Edits to an antibody Fv against Sm D2

The target was small nuclear ribonucleoprotein Sm D2 from saccharomyceta.

Target sequence: MDAPDYEFSQGPLRLLATAVQQDKKVLVSLRNTHKLVASVKAFDKHCNMVLENVKEFWYDGEDGNKALRERYTAKMFLRGDSVVLVLHHE

Starting Fv (chains H: and L:, each numbered sequentially; unprefixed residues are the target's): VH: EVHLVESGGGLVQPGRSLRLSCAASGFTFDDSNMHWVRQAPGKGLEWVSDISIGSMYTGYADSVKGRFTVSRDNAKNSLYLQMNSLRGEDTAIYYCAKSPEIKRGYFDSGLDVWGQGTTVTVSS VL: DIQMTQSPILLSASVGDRVTITCRASQSVDDDVNWYQQRTNGSPRLLIYAASNLQSGVPSRFSGSGSGTDFTLTINSLQPDDEADYYCQQTYDDSVWTFGAGTRLEIK

A model of the two together, with the target as the first chain:
């Protein structure tokens, strides 16, 4: 399928469209409490995303003694139903 | 030209295993979600499994969950289905299918290219 | 799982006819419905995506419509090569894609 022209006036799809068009990074909070900082390559109407250069962060361990963990993924498909919050990150 | 070619089908006894392969060419394999769909003799299409770009998500139909494992190797442009504990009801033609290459921007879904299928027969 | 109910199960028509196949979802699926054609001994072929968009290379006599729960595939001016099985599919629930049971179209 060809990539059609897209425009969104409001809501989370507007944020994703802006991120793609302006090549801006986003911060994504996931339901498993992990955070992602990534570039948005593509998205659909359900806020499913293809992300690039993904830095994933989470804390591991007990309260008061948690260790920060990181993982790098070059490209991933992220399901919209895993997403709690998306913000422009720069 | 875009091609998906399945292999690894055959006749097996119940309880045995098979591994299906799908060789992809003519498109950027890394930019497509990949799927297995099967069709029992004389029956309709049944979605079996999928695996996302980056392999973060795998999905399975309830009828195969716990027995089948999907995987992909982007370096080899290949999709795999490991089928364990095979049953008579797994007898079908197994198709490899792809989503459209996800290009920069907005995308839609669909299975735009299918292979020719490979036949799995599970019989005593 | 979202059930996709197709009707009719079997359709018989003549060359030149306009035929309509319907698909009803058990819940709203917005416009996340695709239609596939499968000729005898062939692999499935995508015809329509997102309810109404014609896939590249598919003749314009095929069209799709609908949103929510009720969807229609229409073939205008039926041709001999249109004899096939037709399937709708929902992709609204990414975790479990489902197909309709199929409609066999026979040419008299």
């Amino acid at each position: 399928m060809d990539a059609p022209d897209y425009e969104f006036s409001q809501g989370p799809l507007r944020l994703l469209a802006t991120a793609v068009q302006q090549d801006k990074k986003v911060l994504v909070s996931l339901r498993n409490t992990h955070k992602l900082v990534a570039s948005v390559k593509a998205f659909d109407k359900h806020c499913n995303m293809v992300l690039e250069n993904v830095k994933e962060f989470w804390y591991d361990g007990e309260d008061g003694n948690k260790a920060l963990r990181e993982r790098y993924t070059a490209k991933m498909f992220l399901r919209g139903d895993s997403v709690v919050l998306v913000l422009h990150h720069e | 030209e875009v091609h998906l070619v399945e292999s690894g089908g055959g006749l097996v006894q119940p309880g045995r295993s098979l591994r299906l392969s799908c060789a992809a060419s003519g498109f950027t394999f890394d930019d497509s979600n990949m799927h297995w769909v099967r069709q029992a003799p004389g029956k309709g299409l049944e979605w079996v499994s999928d695996i996302s770009i980056g392999s973060m998500y795998t999905g399975y139909a309830d009828s195969v969950k716990g027995r089948f494992t999907v995987s992909r190797d982007n370096a080899k442009n290949s999709l795999y289905l490991q089928m364990n504990s095979l049953r008579g009801e797994d007898t079908a033609i197994y198709y490899c299918a792809k989503s459209p290459e996800i290009k920069r921007g907005y995308f839609d879904s669909g299975l735009d290219v299918w292979g020719q299928g490979t036949t799995v027969t599970v019989s005593s | 799982d979202i059930q996709m109910t197709q009707s009719p199960i079997l359709l018989s028509a003549s060359v030149g006819d306009r035929v309509t196949i319907t698909c009803r979802a058990s819940q709203s699926v917005d416009d996340d419905v695709n239609w596939y054609q499968q000729r005898t001994n062939g692999s499935p072929r995508l015809l329509i995506y997102a309810a109404s968009n014609l896939q590249s290379g598919v003749p314009s006599r095929f069209s799709g419509s609908g949103s929510g729960t009720d969807f229609t595939l229409t073939i205008n001016s039926l041709q001999p090569d249109d004899e096939a099985d037709y399937y709708c599919q929902q992709t609204y629930d990414d975790s479990v894609w489902t197909f309709g049971a199929g409609t066999r179209l026979e040419i008299k």

All structures and binding effects were computed rather than measured.

Mutant 1. The binder was changed by H:Tyr106→Phe, with no net effect on predicted binding. In CDR-H3, the tyrosine had rested against Tyr6, Phe8, Phe43, Asp44 and Lys45 and hydrogen-bonded to the Lys45 backbone. Phenylalanine lost that bond but kept all the packing, suggesting that the ring mattered more than its hydroxyl. The starting design remained the incumbent, the best so far.

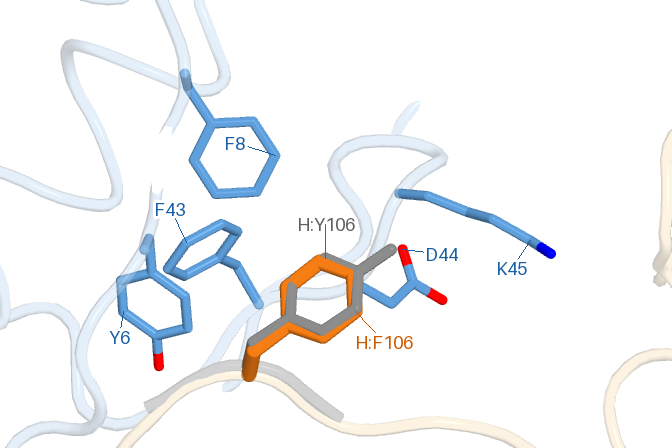
H:Tyr106→Phe beside Tyr6, Phe8 and Phe43 to Lys45, with the old side chain gray, the new one orange and target residues blue. Each close-up shows one of several predicted models, with close polar atoms joined by dashes; the text follows the consensus of the predictions, so the two can differ.

Mutant 2. H:Asn33→Thr + L:Asp32→Ser + L:Asp94→Leu loosened the modelled grip on the target. In CDR-L1, serine gave up a salt bridge with Lys45 and a hydrogen bond to His46. In CDR-L3, leucine could not keep the hydrogen bond to Asn48, and CDR-H1 lost a faint contact with Phe77. Several other heavy-chain contacts also lapsed. The combined polar losses were a plausible cause, and the edits were discarded.

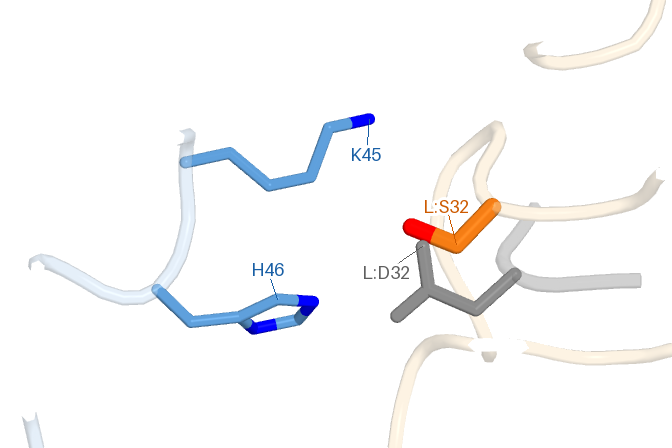
L:Asp32→Ser beside Lys45 and His46.

Mutant 3. H:Ser52→Phe + H:Ile53→Pro + H:Tyr57→Phe, all in CDR-H2, was predicted to be neutral. H:Phe52 met Asn48 and Arg79 instead of Phe77. Proline, which has no amide hydrogen, packed on Phe77 but lost the backbone bond to it, while H:Phe57 lost hydrogen bonds to Arg79 and Ser82. Heavy-chain bonds to Lys41 also disappeared, but new CDR-L3 contacts with His46 may have compensated. The incumbent stood.

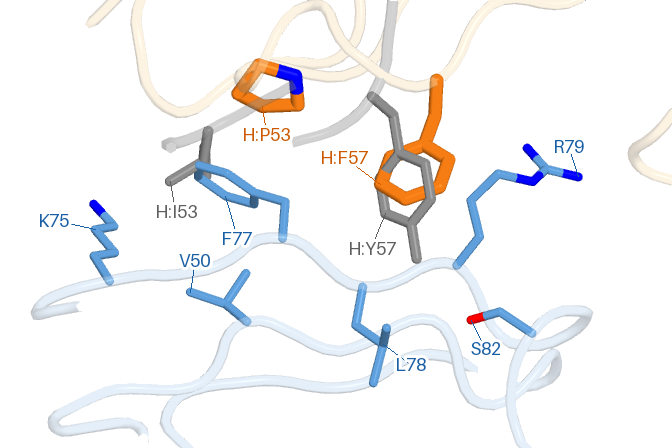
H:Tyr57→Phe and H:Ile53→Pro near Val50, Lys75, Phe77 and Arg79.

Mutant 4. The binder was changed by H:Tyr57→Phe + L:Asp94→Gln, and predicted binding was enhanced. H:Phe57 gave up the tyrosine's hydrogen bonds and Phe77 contact, lying against Leu78, Arg79 and Ser82. Glutamine preserved the hydrogen bond to Asn48 and added packing on His46. Removing a negative charge near Asp44 may have helped, although neither edit was tested alone. This mutant became the incumbent.

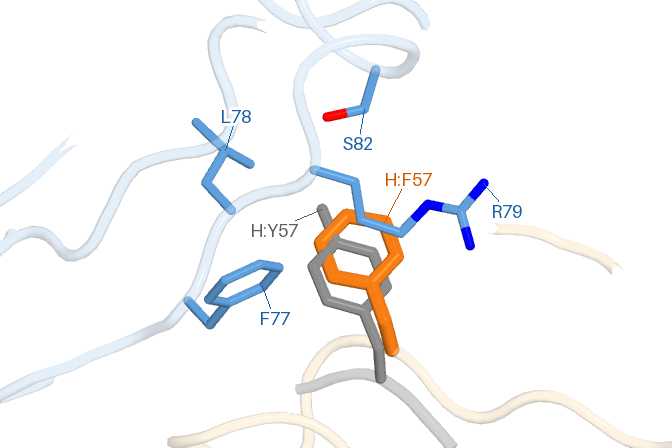
H:Tyr57→Phe beside Phe77, Leu78, Arg79 and Ser82.

Mutant 5. H:Asn33→Tyr + H:Lys103→Gln + H:Gly105→Asp greatly loosened the predicted grip. No reliable binding position emerged, so the new contacts were unknown. Previously, H:Asn33 had packed on Phe77, H:Lys103 had grazed Lys41 and Ala42, and H:Gly105 had paired its backbone with those of Lys41 and Phe43. Larger side chains at H:33 or H:105 may have disturbed this close fit. The edits were dropped.

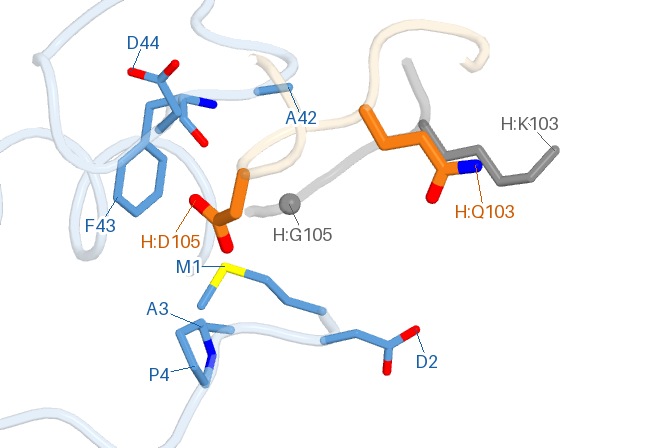
H:Gly105→Asp and H:Lys103→Gln laid onto the earlier pose, near Met1 to Pro4 and Ala42 to Asp44.

Mutant 6. H:Met56→Asp was favorable for predicted binding. The CDR-H2 methionine had packed on Met76 and Leu78. Aspartate packed on Met76 and Phe77 and hydrogen-bonded to the Phe77 backbone. H:Ile53 lost its own bond to that backbone but gained Val50, and a few other packing contacts shifted. A short hydrogen-bond acceptor apparently suited this strand better than a flexible hydrophobic chain. The edit entered the incumbent.

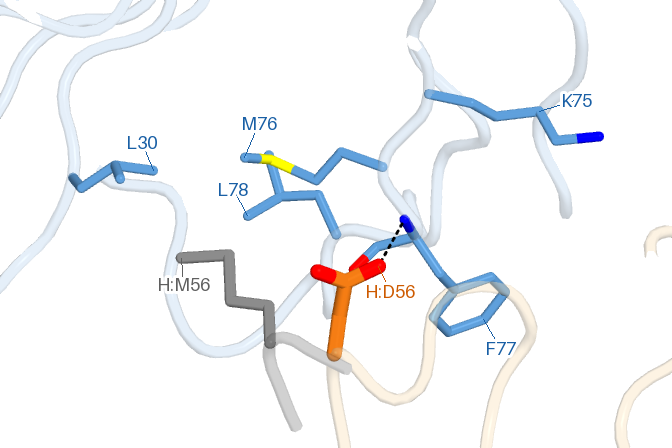
H:Met56→Asp beside Leu30 and Lys75 to Leu78.

Mutant 7. H:Tyr106→Phe + L:Gln94→Asp + L:Ser95→Leu had no net effect on computed binding. Phenylalanine again lost the bond to the Lys45 backbone, while picking up Phe8. The restored aspartate kept the Asn48 bond and formed a salt bridge with Arg79, but lay close to the like-charged Asp44. Leucine reached Arg79, where serine had made no lasting contact. Gains and losses may have cancelled, and the incumbent was retained.

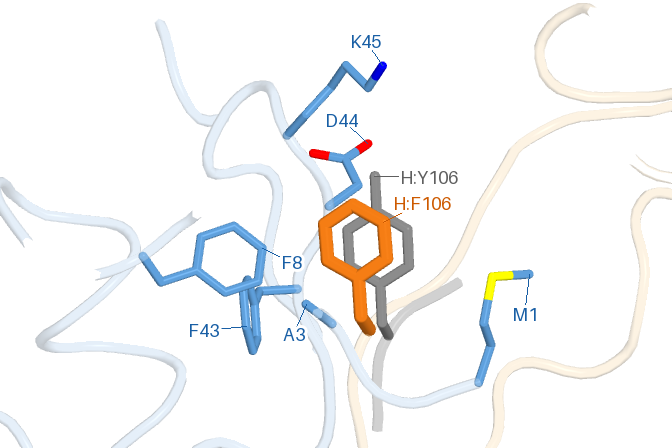
H:Tyr106→Phe near Phe8, Phe43, Asp44 and Lys45.

Mutant 8. The binder was altered by H:Phe57→Tyr + H:Ser109→Gly + L:Tyr92→Glu, which tightened its modelled grip. The returning tyrosine added a hydrogen bond to its packing on Arg79. H:109 had no lasting target contact before or after, and L:92 only brushed His46 either way. Elsewhere, some Phe77 packing and a bond from H:Ile102 to Lys41 were lost, so the contacts explained the gain only partly. All three edits were carried forward in the new incumbent.

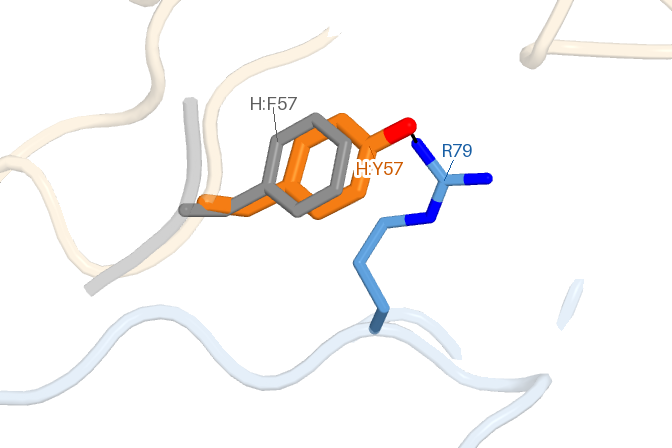
H:Phe57→Tyr beside Arg79.

Mutant 9. H:Arg104→Gln + H:Gly105→Leu was predicted to be unfavorable. Glutamine kept the arginine's packing on Val20 in the target's helix. Leucine preserved the backbone bonds to Lys41 and Phe43 and added packing on Ala17, Val20 and Phe43. These richer contacts did not explain the decline. Loss of glycine's conformational freedom was one possibility, and the mutant was set aside.

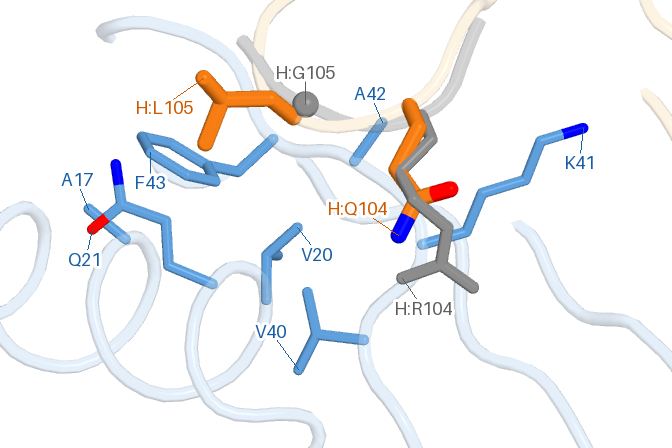
H:Gly105→Leu and H:Arg104→Gln near Ala17, Val20, Lys41 and Phe43.

Mutant 10. The binder was changed by H:Phe107→Leu, and predicted binding was impaired. Leucine retained this CDR-H3 position's packing on Ala42, Phe43, Asp44 and Asn48 and its backbone bond with Phe43, and also reached Val50. However, H:Asp31 lost its salt bridge with Lys41, H:Ile102 lost Phe77 and H:Arg104 lost Val20. The flat, larger ring probably seated the surrounding loops better. Phenylalanine was kept.

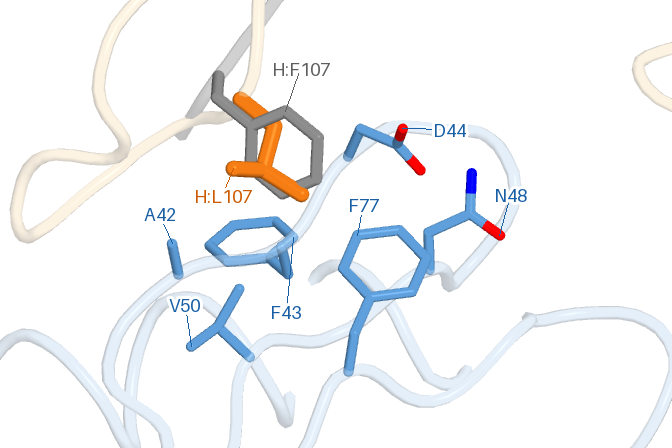
H:Phe107→Leu among Ala42, Phe43, Asp44, Asn48, Val50 and Phe77.

Mutant 11. H:Tyr106→Phe, now applied to the current incumbent, left the predicted grip as it was. The ring stayed on Phe43, Asp44 and Lys45 but no longer packed on Tyr6 or Phe8. Those contacts near the target's N-terminus therefore seemed to contribute little. The edit was not adopted.

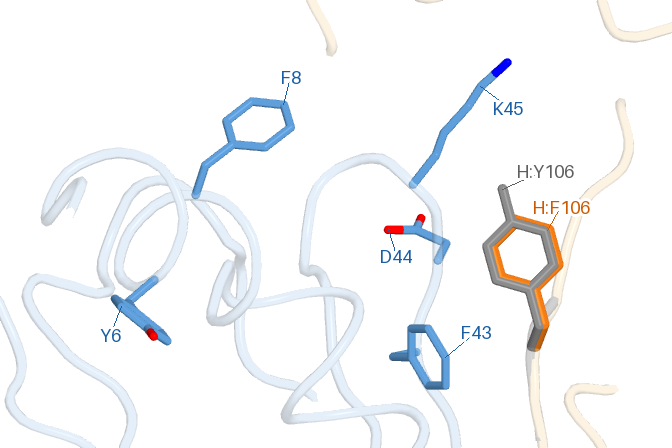
H:Tyr106→Phe near Tyr6, Phe8 and Phe43 to Lys45.

Mutant 12. H:Lys103→Gln + L:Glu92→Ile had no appreciable effect on modelled binding. H:Gln103 still skimmed Lys41 and Ala42, losing only a faint contact with Met1, and L:Ile92 brushed His46 as glutamate had. L:Asp32 lost its hydrogen bond to His46. Both edited positions appeared peripheral enough to tolerate a loss of charge. The incumbent was unchanged.

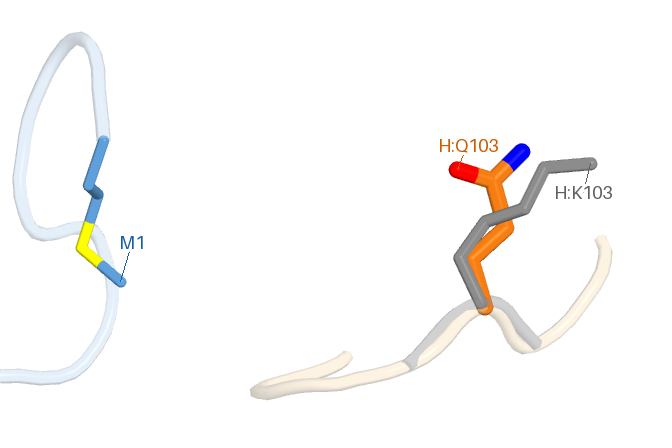
H:Lys103→Gln near Met1.

Mutant 13. The binder was changed by H:Ile53→Val + H:Gly105→Ala + H:Tyr106→Phe, and impairment was predicted. The shorter valine kept Phe77 but lost Val50, alanine retained both backbone bonds, and phenylalanine lost Phe8. Because the H:106 edit had been neutral alone, reduced packing at H:53 or the added methyl at H:105 was the likelier cause. None was kept.

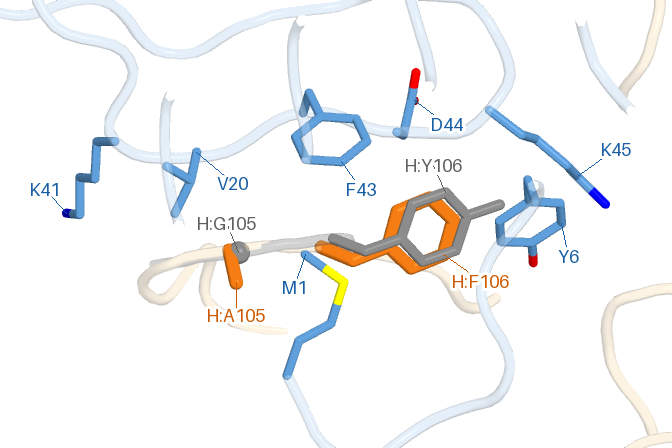
H:Tyr106→Phe and H:Gly105→Ala near Tyr6, Val20, Lys41, Phe43 and Lys45.

Mutant 14. H:Ile53→Leu + H:Gly105→Ser + L:Asp32→Arg sharply loosened the computed grip, and the binder shifted on the target. H:Leu53 lost Val50 and Phe77. H:Ser105 only grazed Ala42, without the former backbone bonds, and L:Arg32 lost hold of Lys45 and His46. A positive charge facing Lys45 was plausibly repelled, but the shift obscured each edit's share. The mutant was rejected.

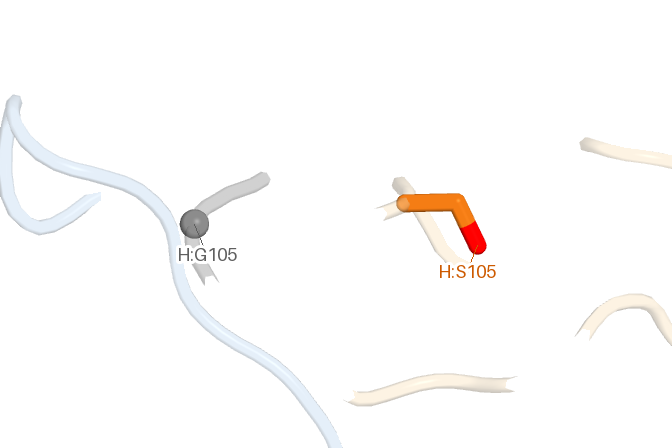
H:Gly105→Ser with the old binder laid onto the new pose, where no target residue was close enough to draw.

Mutant 15. H:Asn33→Arg + H:Tyr57→Arg + H:Tyr106→Arg was predicted to be strongly unfavorable, and the complex could not be modelled with confidence. The original residues had engaged Phe77, Arg79 and the surface around Phe43 and Lys45, respectively. Exchanging two aromatic rings for positive charges near basic target residues could have brought repulsion as well as poorer packing. The incumbent stood.

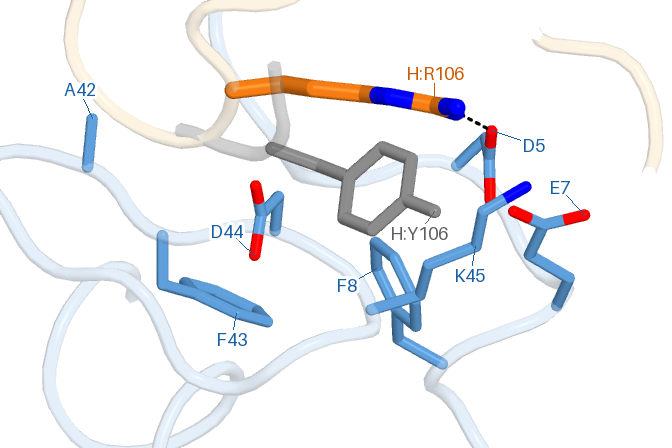
H:Tyr106→Arg near Asp5, Glu7, Phe8 and Ala42 to Lys45.

Mutant 16. The binder was changed by H:Asn33→Asp + H:Ile53→Trp + H:Arg104→Gly, and predicted binding was severely impaired. No dependable docking arrangement was found. The edits put a charge where asparagine had met Phe77, placed a bulky indole where isoleucine had fitted against Val50 and Phe77, and removed the side chain that had met Val20. Any of these could have contributed, and all were discarded.

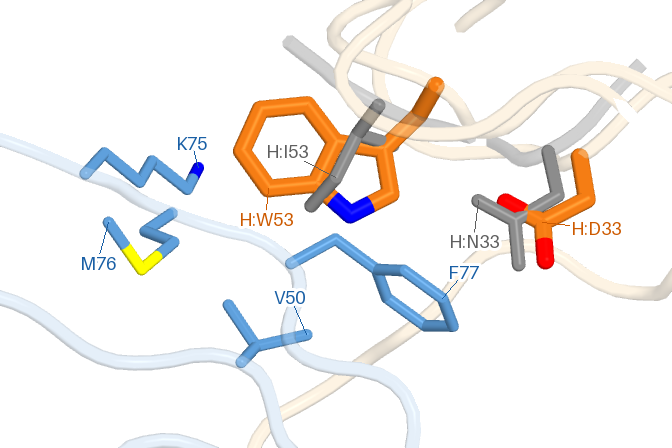
H:Ile53→Trp and H:Asn33→Asp near Val50, Lys75, Met76 and Phe77.

Mutant 17. L:Asp32→Ser kept the predicted grip about as it was. A hydrogen bond to Lys45 replaced the aspartate's salt bridge and packing there, and the His46 bond was lost. Neighboring L:Asp30 and L:Asp31, which also paired with Lys45 in the incumbent, may have made this charge redundant. The result suggested that this edit alone did not account for mutant 2. The incumbent was retained.

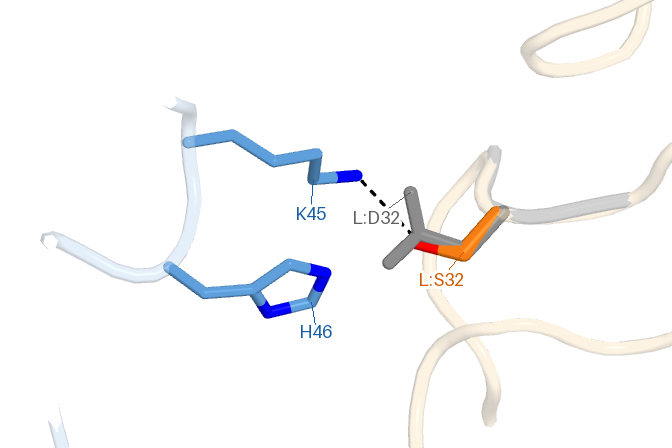
L:Asp32→Ser beside Lys45 and His46.

The best design overall was mutant 8, which differed from the start by H:Met56→Asp + H:Ser109→Gly + L:Tyr92→Glu + L:Asp94→Gln. It had a confidently modelled interface and was predicted to bind far better than the starting Fv.

Final sequence: VH: EVHLVESGGGLVQPGRSLRLSCAASGFTFDDSNMHWVRQAPGKGLEWVSDISIGSDYTGYADSVKGRFTVSRDNAKNSLYLQMNSLRGEDTAIYYCAKSPEIKRGYFDGGLDVWGQGTTVTVSS VL: DIQMTQSPILLSASVGDRVTITCRASQSVDDDVNWYQQRTNGSPRLLIYAASNLQSGVPSRFSGSGSGTDFTLTINSLQPDDEADYYCQQTEDQSVWTFGAGTRLEIK

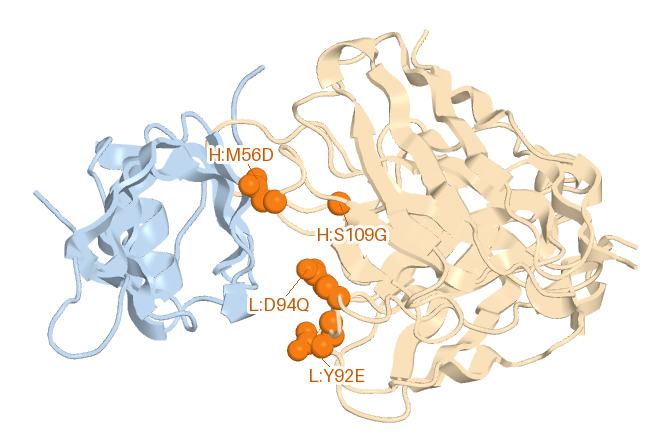
The final complex, with the target pale blue, the binder pale orange and side chains that differ from the start as orange spheres.

The predictions favored a binder whose CDR-H3 paired its backbone with the target strand at Lys41 and Phe43. This region did best with glycine at H:105, either tyrosine or phenylalanine at H:106, and phenylalanine rather than leucine at H:107. Around Val50 and Phe77, the favored design placed isoleucines at H:53 and H:102 and small polar residues at H:33 and H:52. A short acceptor at H:56 suited the Phe77 backbone, and an aromatic ring at H:57 suited Arg79.

The target's lysines were met by acidic side chains: H:Asp31 for Lys41 and Lys75, and L:Asp30 to L:Asp32 for Lys45, although serine could replace L:Asp32. At L:94, the favored design used a neutral polar residue that bonded to Asn48 without placing a negative charge beside Asp44. H:103 and L:92 appeared tolerant.

The predictions argued against losing the ring at H:107 and against positive charges facing Lys45 or Arg79. Every mutant that replaced H:Gly105 or H:Asn33 also fared worse. Apart from H:107, these cautions came from combined edits and could not be assigned firmly to single residues.